# Shaping a minibinder for a DUF1971 protein

The starting design is a 79-residue helical minibinder that rests its second helix, the preceding loop and part of its first helix against a DUF1971 domain-containing protein from Alteraurantiacibacter. Every structure and outcome here comes from computation, not measurement.

Target sequence: MSDEFGTSQVPENLQALREIGPFNADTIPRGLLAEHRLKPGRWARLCLSEGELDFVWDDGSNTSEHLVAPAVIMVPPERPHHLELMGDISVTITFMAEPETTTD

Starting design: SRVREILKKGFRDFIKEANRFGGYPPGWLDLYAKLQAAAESGSFELFKKYVREFVKDYPKEQREAAERLLKELEKLVKQ

Co-folded model of the target and the binder:
Amino acid sequence: MSDEFGTSQVPENLQALREIGPFNADTIPRGLLAEHRLKPGRWARLCLSEGELDFVWDDGSNTSEHLVAPAVIMVPPERPHHLELMGDISVTITFMAEPETTTD
Amino acid sequence: SRVREILKKGFRDFIKEANRFGGYPPGWLDLYAKLQAAAESGSFELFKKYVREFVKDYPKEQREAAERLLKELEKLVKQ
Repeated sequence: MSDEFGTSQVPENLQALREIGPFNADTIPRGLLAEHRLKPGRWARLCLSEGELDFVWDDGSNTSEHLVAPAVIMVPPERPHHLELMGDISVTITFMAEPETTTD
Repeated sequence: SRVREILKKGFRDFIKEANRFGGYPPGWLDLYAKLQAAAESGSFELFKKYVREFVKDYPKEQREAAERLLKELEKLVKQ
């Protein structure tokens, strides 16, 4: 039985903190099209509602995911990435975090 | 409110201009969120602070363009 791997798994209890967008190709912040990463503890839900794009990981794996609307991808903390557009799109991004957990 | 709408348009105008500057600064995602929140709250003082932080390491001409945008917004806010 596999429990966890060395890769990120999406927590089930993420809480939305803030939403940005919807963006089209003209309004999308250019920083999303260049390598960037989320802070520790921060996740994002990228919702593509129109068009298509490539979500590219910049962490040396040189992997990407081709998204065609409607699509959703979850972005983990700290992992560098960027978007590549092939035409117009409609994208909304929700920033999320786990609730603060108190344990001994 | 009238100030919120002025700042929301100013925010869109600023991002459009920033998209022409080349690359975004480190930590831009936080600054984007703070700019959005400042505009939504109608706080010109916070908006101005975060625009200046956003552009602080850009070439002089681009920093001056941001200051001109802020001066135009200030006039509108004070009408």

The binder's Tyr24, Trp28 and Tyr32 gather around target Pro29, while its Leu29 meets target Phe95. Polar contacts flank this core: binder Asn19 hydrogen-bonds to the backbone of target Ile28 and Arg30, binder Asp30 pairs with target Lys39, and binder Gln36 hydrogen-bonds to target Arg18.

## Candidate 1

The p.Gly23Arg + p.Leu29Ala + p.Tyr32Phe form is predicted to grip the target far less tightly than the starting design. Binder Leu29 normally leans on target Phe95, and binder Tyr32 on target Ile20, Phe23 and Pro29. The variant cannot be placed reliably. Alanine may leave a hollow, and the new arginine may repel nearby target Arg30.

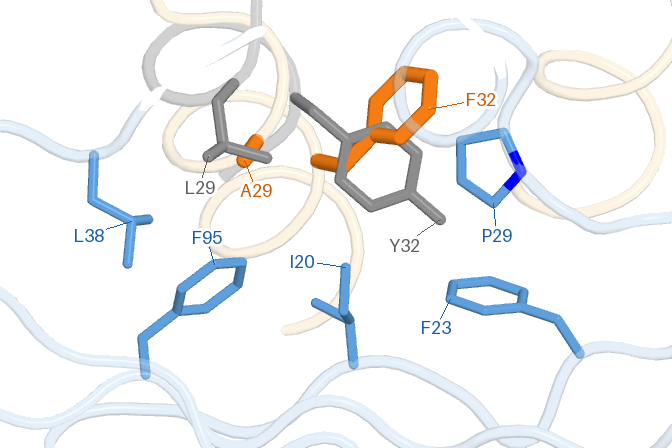
Substitutions p.Tyr32Phe and p.Leu29Ala, with old side chains gray, new ones orange and target residues, including Pro29 and Phe95, blue. The close-ups each come from a single predicted structure, whose polar contacts are dashed; the description keeps to bonds found in a majority of the models.

## Candidate 2

Here p.Asn19Trp + p.Gln36Leu is examined, and predicted binding is diminished. No dependable pose emerges, but leucine cannot keep the side-chain hydrogen bond to target Arg18, and tryptophan may be too bulky beside target Arg30.

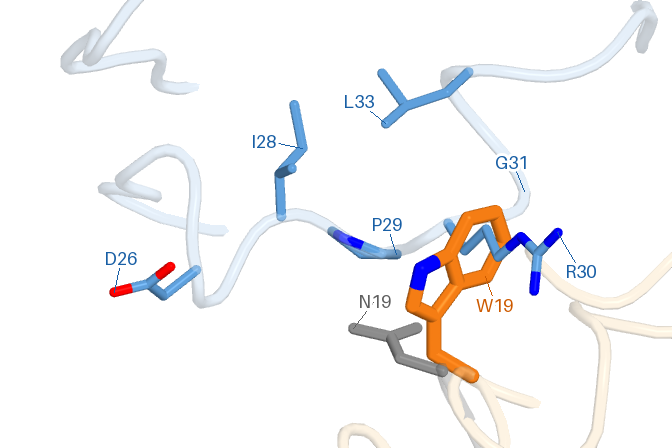
Substitution p.Asn19Trp, overlaid on the earlier pose near target Ile28 and Arg30.

## Candidate 3

The p.Trp28Val + p.Lys60Glu + p.Arg68Lys variant is expected to bind far worse. Of the replaced residues, only Trp28 steadily touches the target, covering its Pro29, Gly31 and Leu32. Valine probably cannot span that patch, though the new pose is uncertain and the other substitutions may contribute.

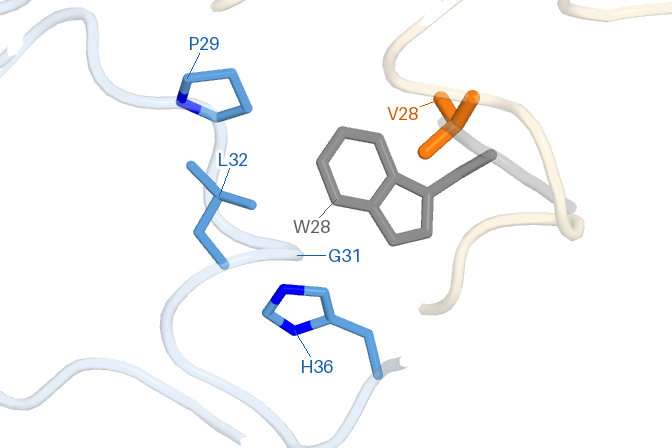
Substitution p.Trp28Val beside target Pro29, Gly31 and Leu32.

## Candidate 4

The computed outcome for p.Asn19His + p.Tyr24His, still compared with the starting design, is a loss. Both original residues hydrogen-bond to the backbone of target Arg30. Histidines may present their polar atoms at the wrong distances, although there is no trustworthy pose to check.

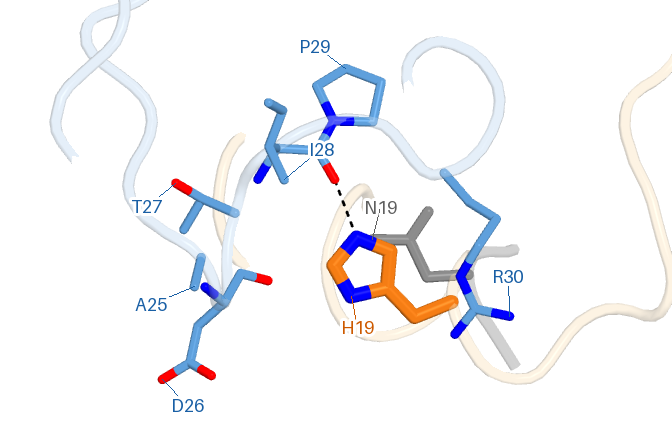
Substitution p.Asn19His near target Ile28 and Arg30.

## Candidate 5

The p.Leu29Asp + p.Tyr32Phe + p.Gln36Glu form is modelled as gripping less tightly, with its placement unresolved. Glutamate could in principle pair with target Arg18, but aspartate brings a charge to where leucine meets target Phe95. Burying that charge is a plausible cost.

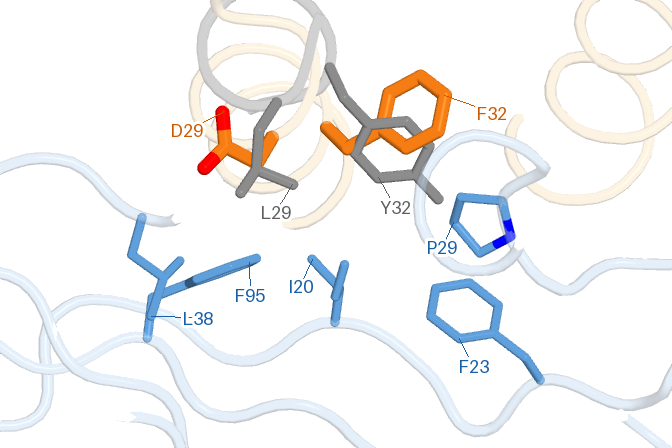
Substitutions p.Tyr32Phe and p.Leu29Asp facing target Ile20, Pro29 and Phe95.

## Candidate 6

With p.Asn19Asp + p.Gly27Tyr, predicted binding is enhanced. Where glycine makes no steady contact, binder Tyr27 lies along the target loop from Arg37 to Pro40 and hydrogen-bonds to target Glu78. Binder Asp19 still holds target Arg30 but gives up the bond to target Ile28.

Elsewhere, binder Leu29 reaches target Leu32 and binder Glu40 pairs with target Arg18, while the binder's Tyr24 and Ala33 release target Arg30 and Arg18, respectively. The newly covered loop is an appealing explanation, though neither substitution is tested alone. Both enter the working design, the best so far.

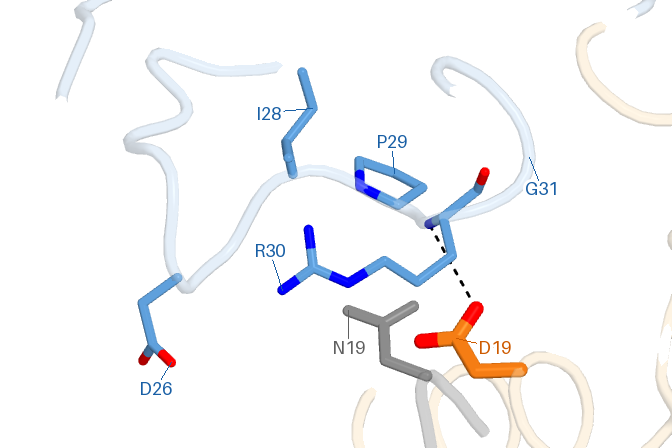
Substitution p.Asn19Asp beside target Ile28 and Arg30.

## Candidate 7

The p.Asp13Glu + p.Tyr24Phe + p.Tyr27Ser variant is predicted to bind far worse than the working design, and finds no convincing pose. Serine seems too small to replace tyrosine along target Arg37 to Pro40. Losing the other tyrosine's hydroxyl near target Pro29 and Gly31 may also matter.

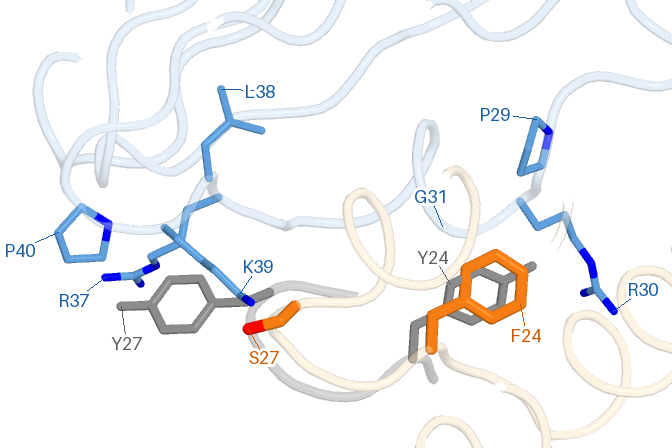
Substitutions p.Tyr27Ser and p.Tyr24Phe with target Gly31, Arg37 and Lys39.

## Candidate 8

Against the working design, the modelled outcome for p.Asp19Gln + p.Tyr27Arg + p.Leu29Val is a large loss. The geometry is uncertain, but arginine would bring positive charge toward target Arg37 and Lys39, and valine may fall short of target Leu32 and Phe95.

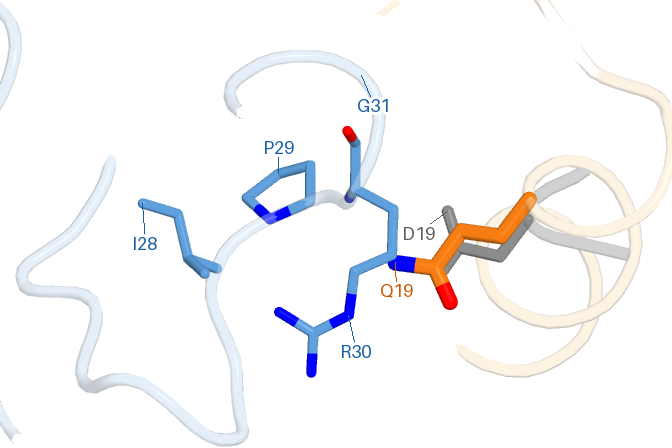
Substitution p.Asp19Gln, overlaid on the earlier pose near target Arg30.

## Candidate 9

The p.Tyr24Thr + p.Tyr27Ala + p.Ala37Phe form is expected to grip far less tightly. It removes rings from target Gly31 and the target's Arg37 loop, and adds bulk where alanine only grazes target Arg18. Without a reliable pose, lost packing and crowding both remain possible.

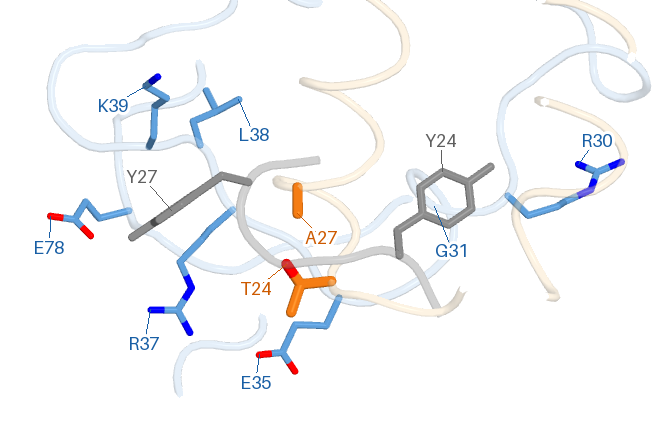
Substitutions p.Tyr27Ala and p.Tyr24Thr, overlaid on the earlier pose near target Gly31 and Arg37.

## Candidate 10

Here p.Pro26Leu + p.Asp30Glu + p.Gln62Phe is examined, and computed binding is greatly enhanced. Binder Leu26 rests against target Arg37, which proline does not steadily touch. Binder Glu30 stays against target Lys39 but shifts its salt bridge to target Arg42, perhaps thanks to its extra reach. Binder position 62 has no steady contact before or after. The credit cannot be divided, and all three join the working design.

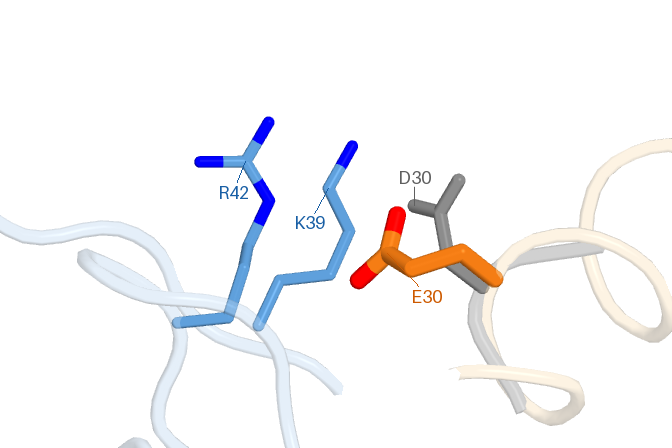
Substitution p.Asp30Glu with target Lys39 and Arg42.

## Candidate 11

The p.Trp28Val + p.Leu29Val + p.Glu30Asn variant is predicted to bind far worse, with no settled placement. Two shortened side chains probably thin the packing over target Pro29, Leu32 and Phe95, and neutral asparagine cannot form the salt bridge to target Arg42.

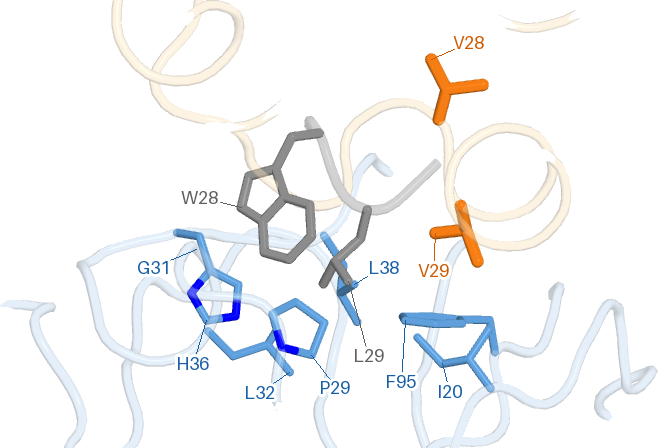
Substitutions p.Leu29Val and p.Trp28Val near target Pro29, Leu32 and Phe95.

## Candidate 12

For p.Leu29Lys + p.Ala37Tyr, the predicted result against the working design is a heavy loss. Lysine would put a charge against the oily target residues Leu32 and Phe95, while tyrosine might crowd target Arg18. Both ideas are inferences, since the pose is undetermined.

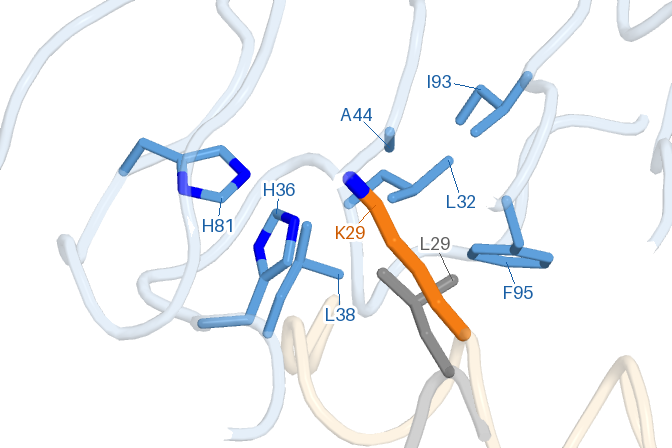
Substitution p.Leu29Lys, overlaid on the earlier pose near target Leu32, Ile93 and Phe95.

## Candidate 13

The p.Gln36Leu + p.Ala37Gln + p.Glu40Gln form is modelled as gripping far less tightly. All three positions face target Arg18, which takes a hydrogen bond from binder Gln36 and a salt bridge from binder Glu40. Although the variant cannot be positioned with confidence, the result suggests that this polar edge matters.

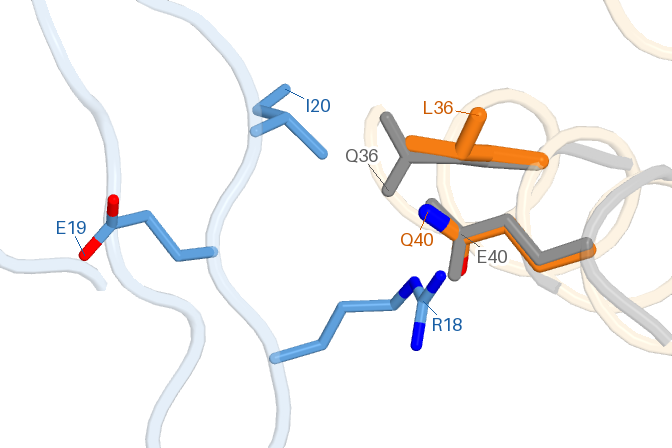
Substitutions p.Gln36Leu and p.Glu40Gln, overlaid on the earlier pose near target Arg18.

## Candidate 14

With p.Tyr27Trp + p.Trp28Gln + p.Leu29Gln, expected binding is sharply diminished, and no clear pose appears. Polar glutamines probably suit the patch around target Leu32 poorly, and tryptophan may not follow the target's Arg37 loop as tyrosine does.

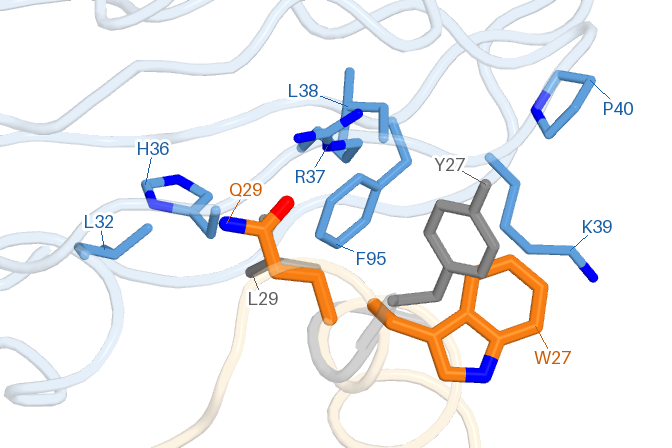
Substitutions p.Tyr27Trp and p.Leu29Gln, overlaid on the earlier pose near target Leu32, Arg37 and Phe95.

## Candidate 15

The p.Trp28Phe + p.Lys34Asp + p.Tyr58Met variant is predicted to bind better. Phenylalanine keeps tryptophan's contacts with target Pro29, Gly31 and Leu32. Binder Asp34 just brushes target Lys39, where its negative charge may help, and binder position 58 still makes no steady contact.

The neighbours adjust too. Binder Leu26 gains a backbone-to-backbone hydrogen bond with target Arg37, binder Leu29 reaches target Ile93, and binder Glu30 meets target Leu38. In exchange, the binder loses Asp19's hydrogen bond to target Arg30, Tyr24's contact with target Pro29 and Glu30's bridge to target Arg42. These trades single out no cause. All three substitutions pass into the working design.

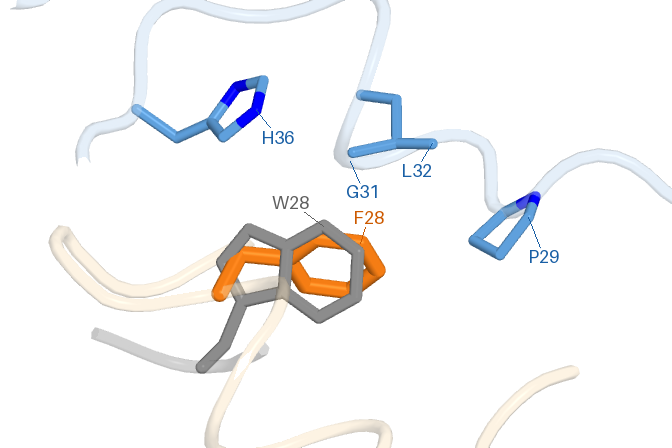
Substitution p.Trp28Phe beside target Pro29, Gly31 and Leu32.

## Candidate 16

The computed outcome for p.Tyr24His + p.Leu29Glu + p.Glu30Asp is a large loss against the working design, with no credible pose. Glutamate would bury a charge among target Leu32, Ile93 and Phe95. The smaller histidine and aspartate may also loosen contacts with target Arg30 and Lys39, respectively.

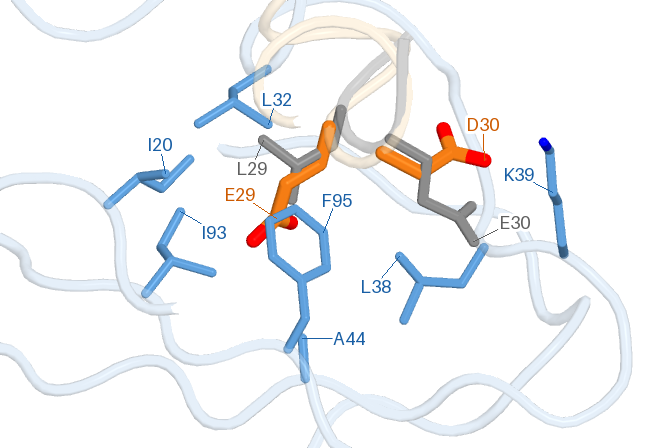
Substitutions p.Leu29Glu and p.Glu30Asp, overlaid on the earlier pose near target Lys39 and Phe95.

## Candidate 17

The p.Asp19Asn + p.Leu26Pro form is predicted to grip about as tightly as the working design, which stays unchanged. Asparagine still rests on target Arg30, and proline keeps the backbone hydrogen bond to target Arg37 while losing leucine's packing there. Restoring both starting residues appears tolerable in this setting.

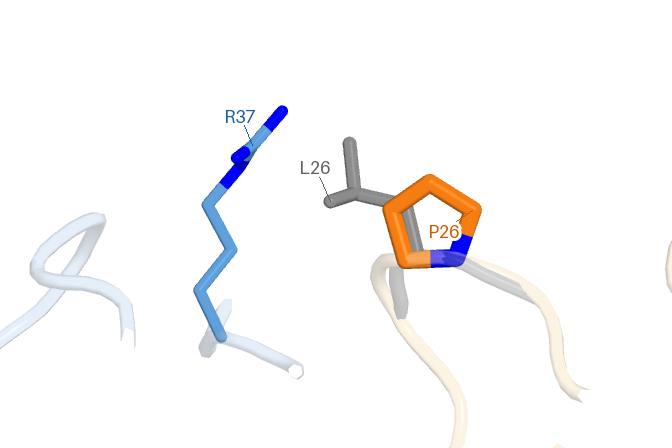
Substitution p.Leu26Pro beside target Arg37.

## What this target wants

Candidate 15 is the best design overall, with a confidently modelled interface and far better predicted binding than the start. It carries p.Asn19Asp + p.Pro26Leu + p.Gly27Tyr + p.Trp28Phe + p.Asp30Glu + p.Lys34Asp + p.Tyr58Met + p.Gln62Phe.

Final design: SRVREILKKGFRDFIKEADRFGGYPLYFLELYADLQAAAESGSFELFKKYVREFVKDMPKEFREAAERLLKELEKLVKQ

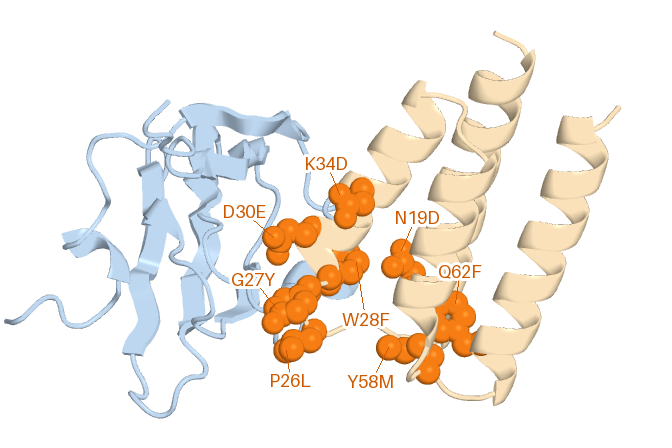
The final complex, with the target pale blue, the binder pale orange and side chains that differ from the start as orange spheres.

The predictions favor a hydrophobic centre on the binder: an aromatic ring at position 28 over target Pro29, Gly31 and Leu32, and leucine at 29 against target Leu32, Ile93 and Phe95. Around it they favor binder tyrosines at 24 by target Gly31, at 27 along target Arg37 to Lys39, and at 32 on target Ile20 and Pro29.

The target's positively charged rim appears to suit binder Glu30 near its Lys39, and binder Gln36 and Glu40 near its Arg18. Binder position 19 seems to accept aspartate or asparagine, and position 26 leucine or proline.

Because substitutions always come in groups here, each preference is an inference. With that caution, the predictions argue against small, polar or charged replacements for binder Leu29, stripping the rings from binder positions 27 and 28, enlarging binder position 19, and depriving target Arg18 of its polar partners.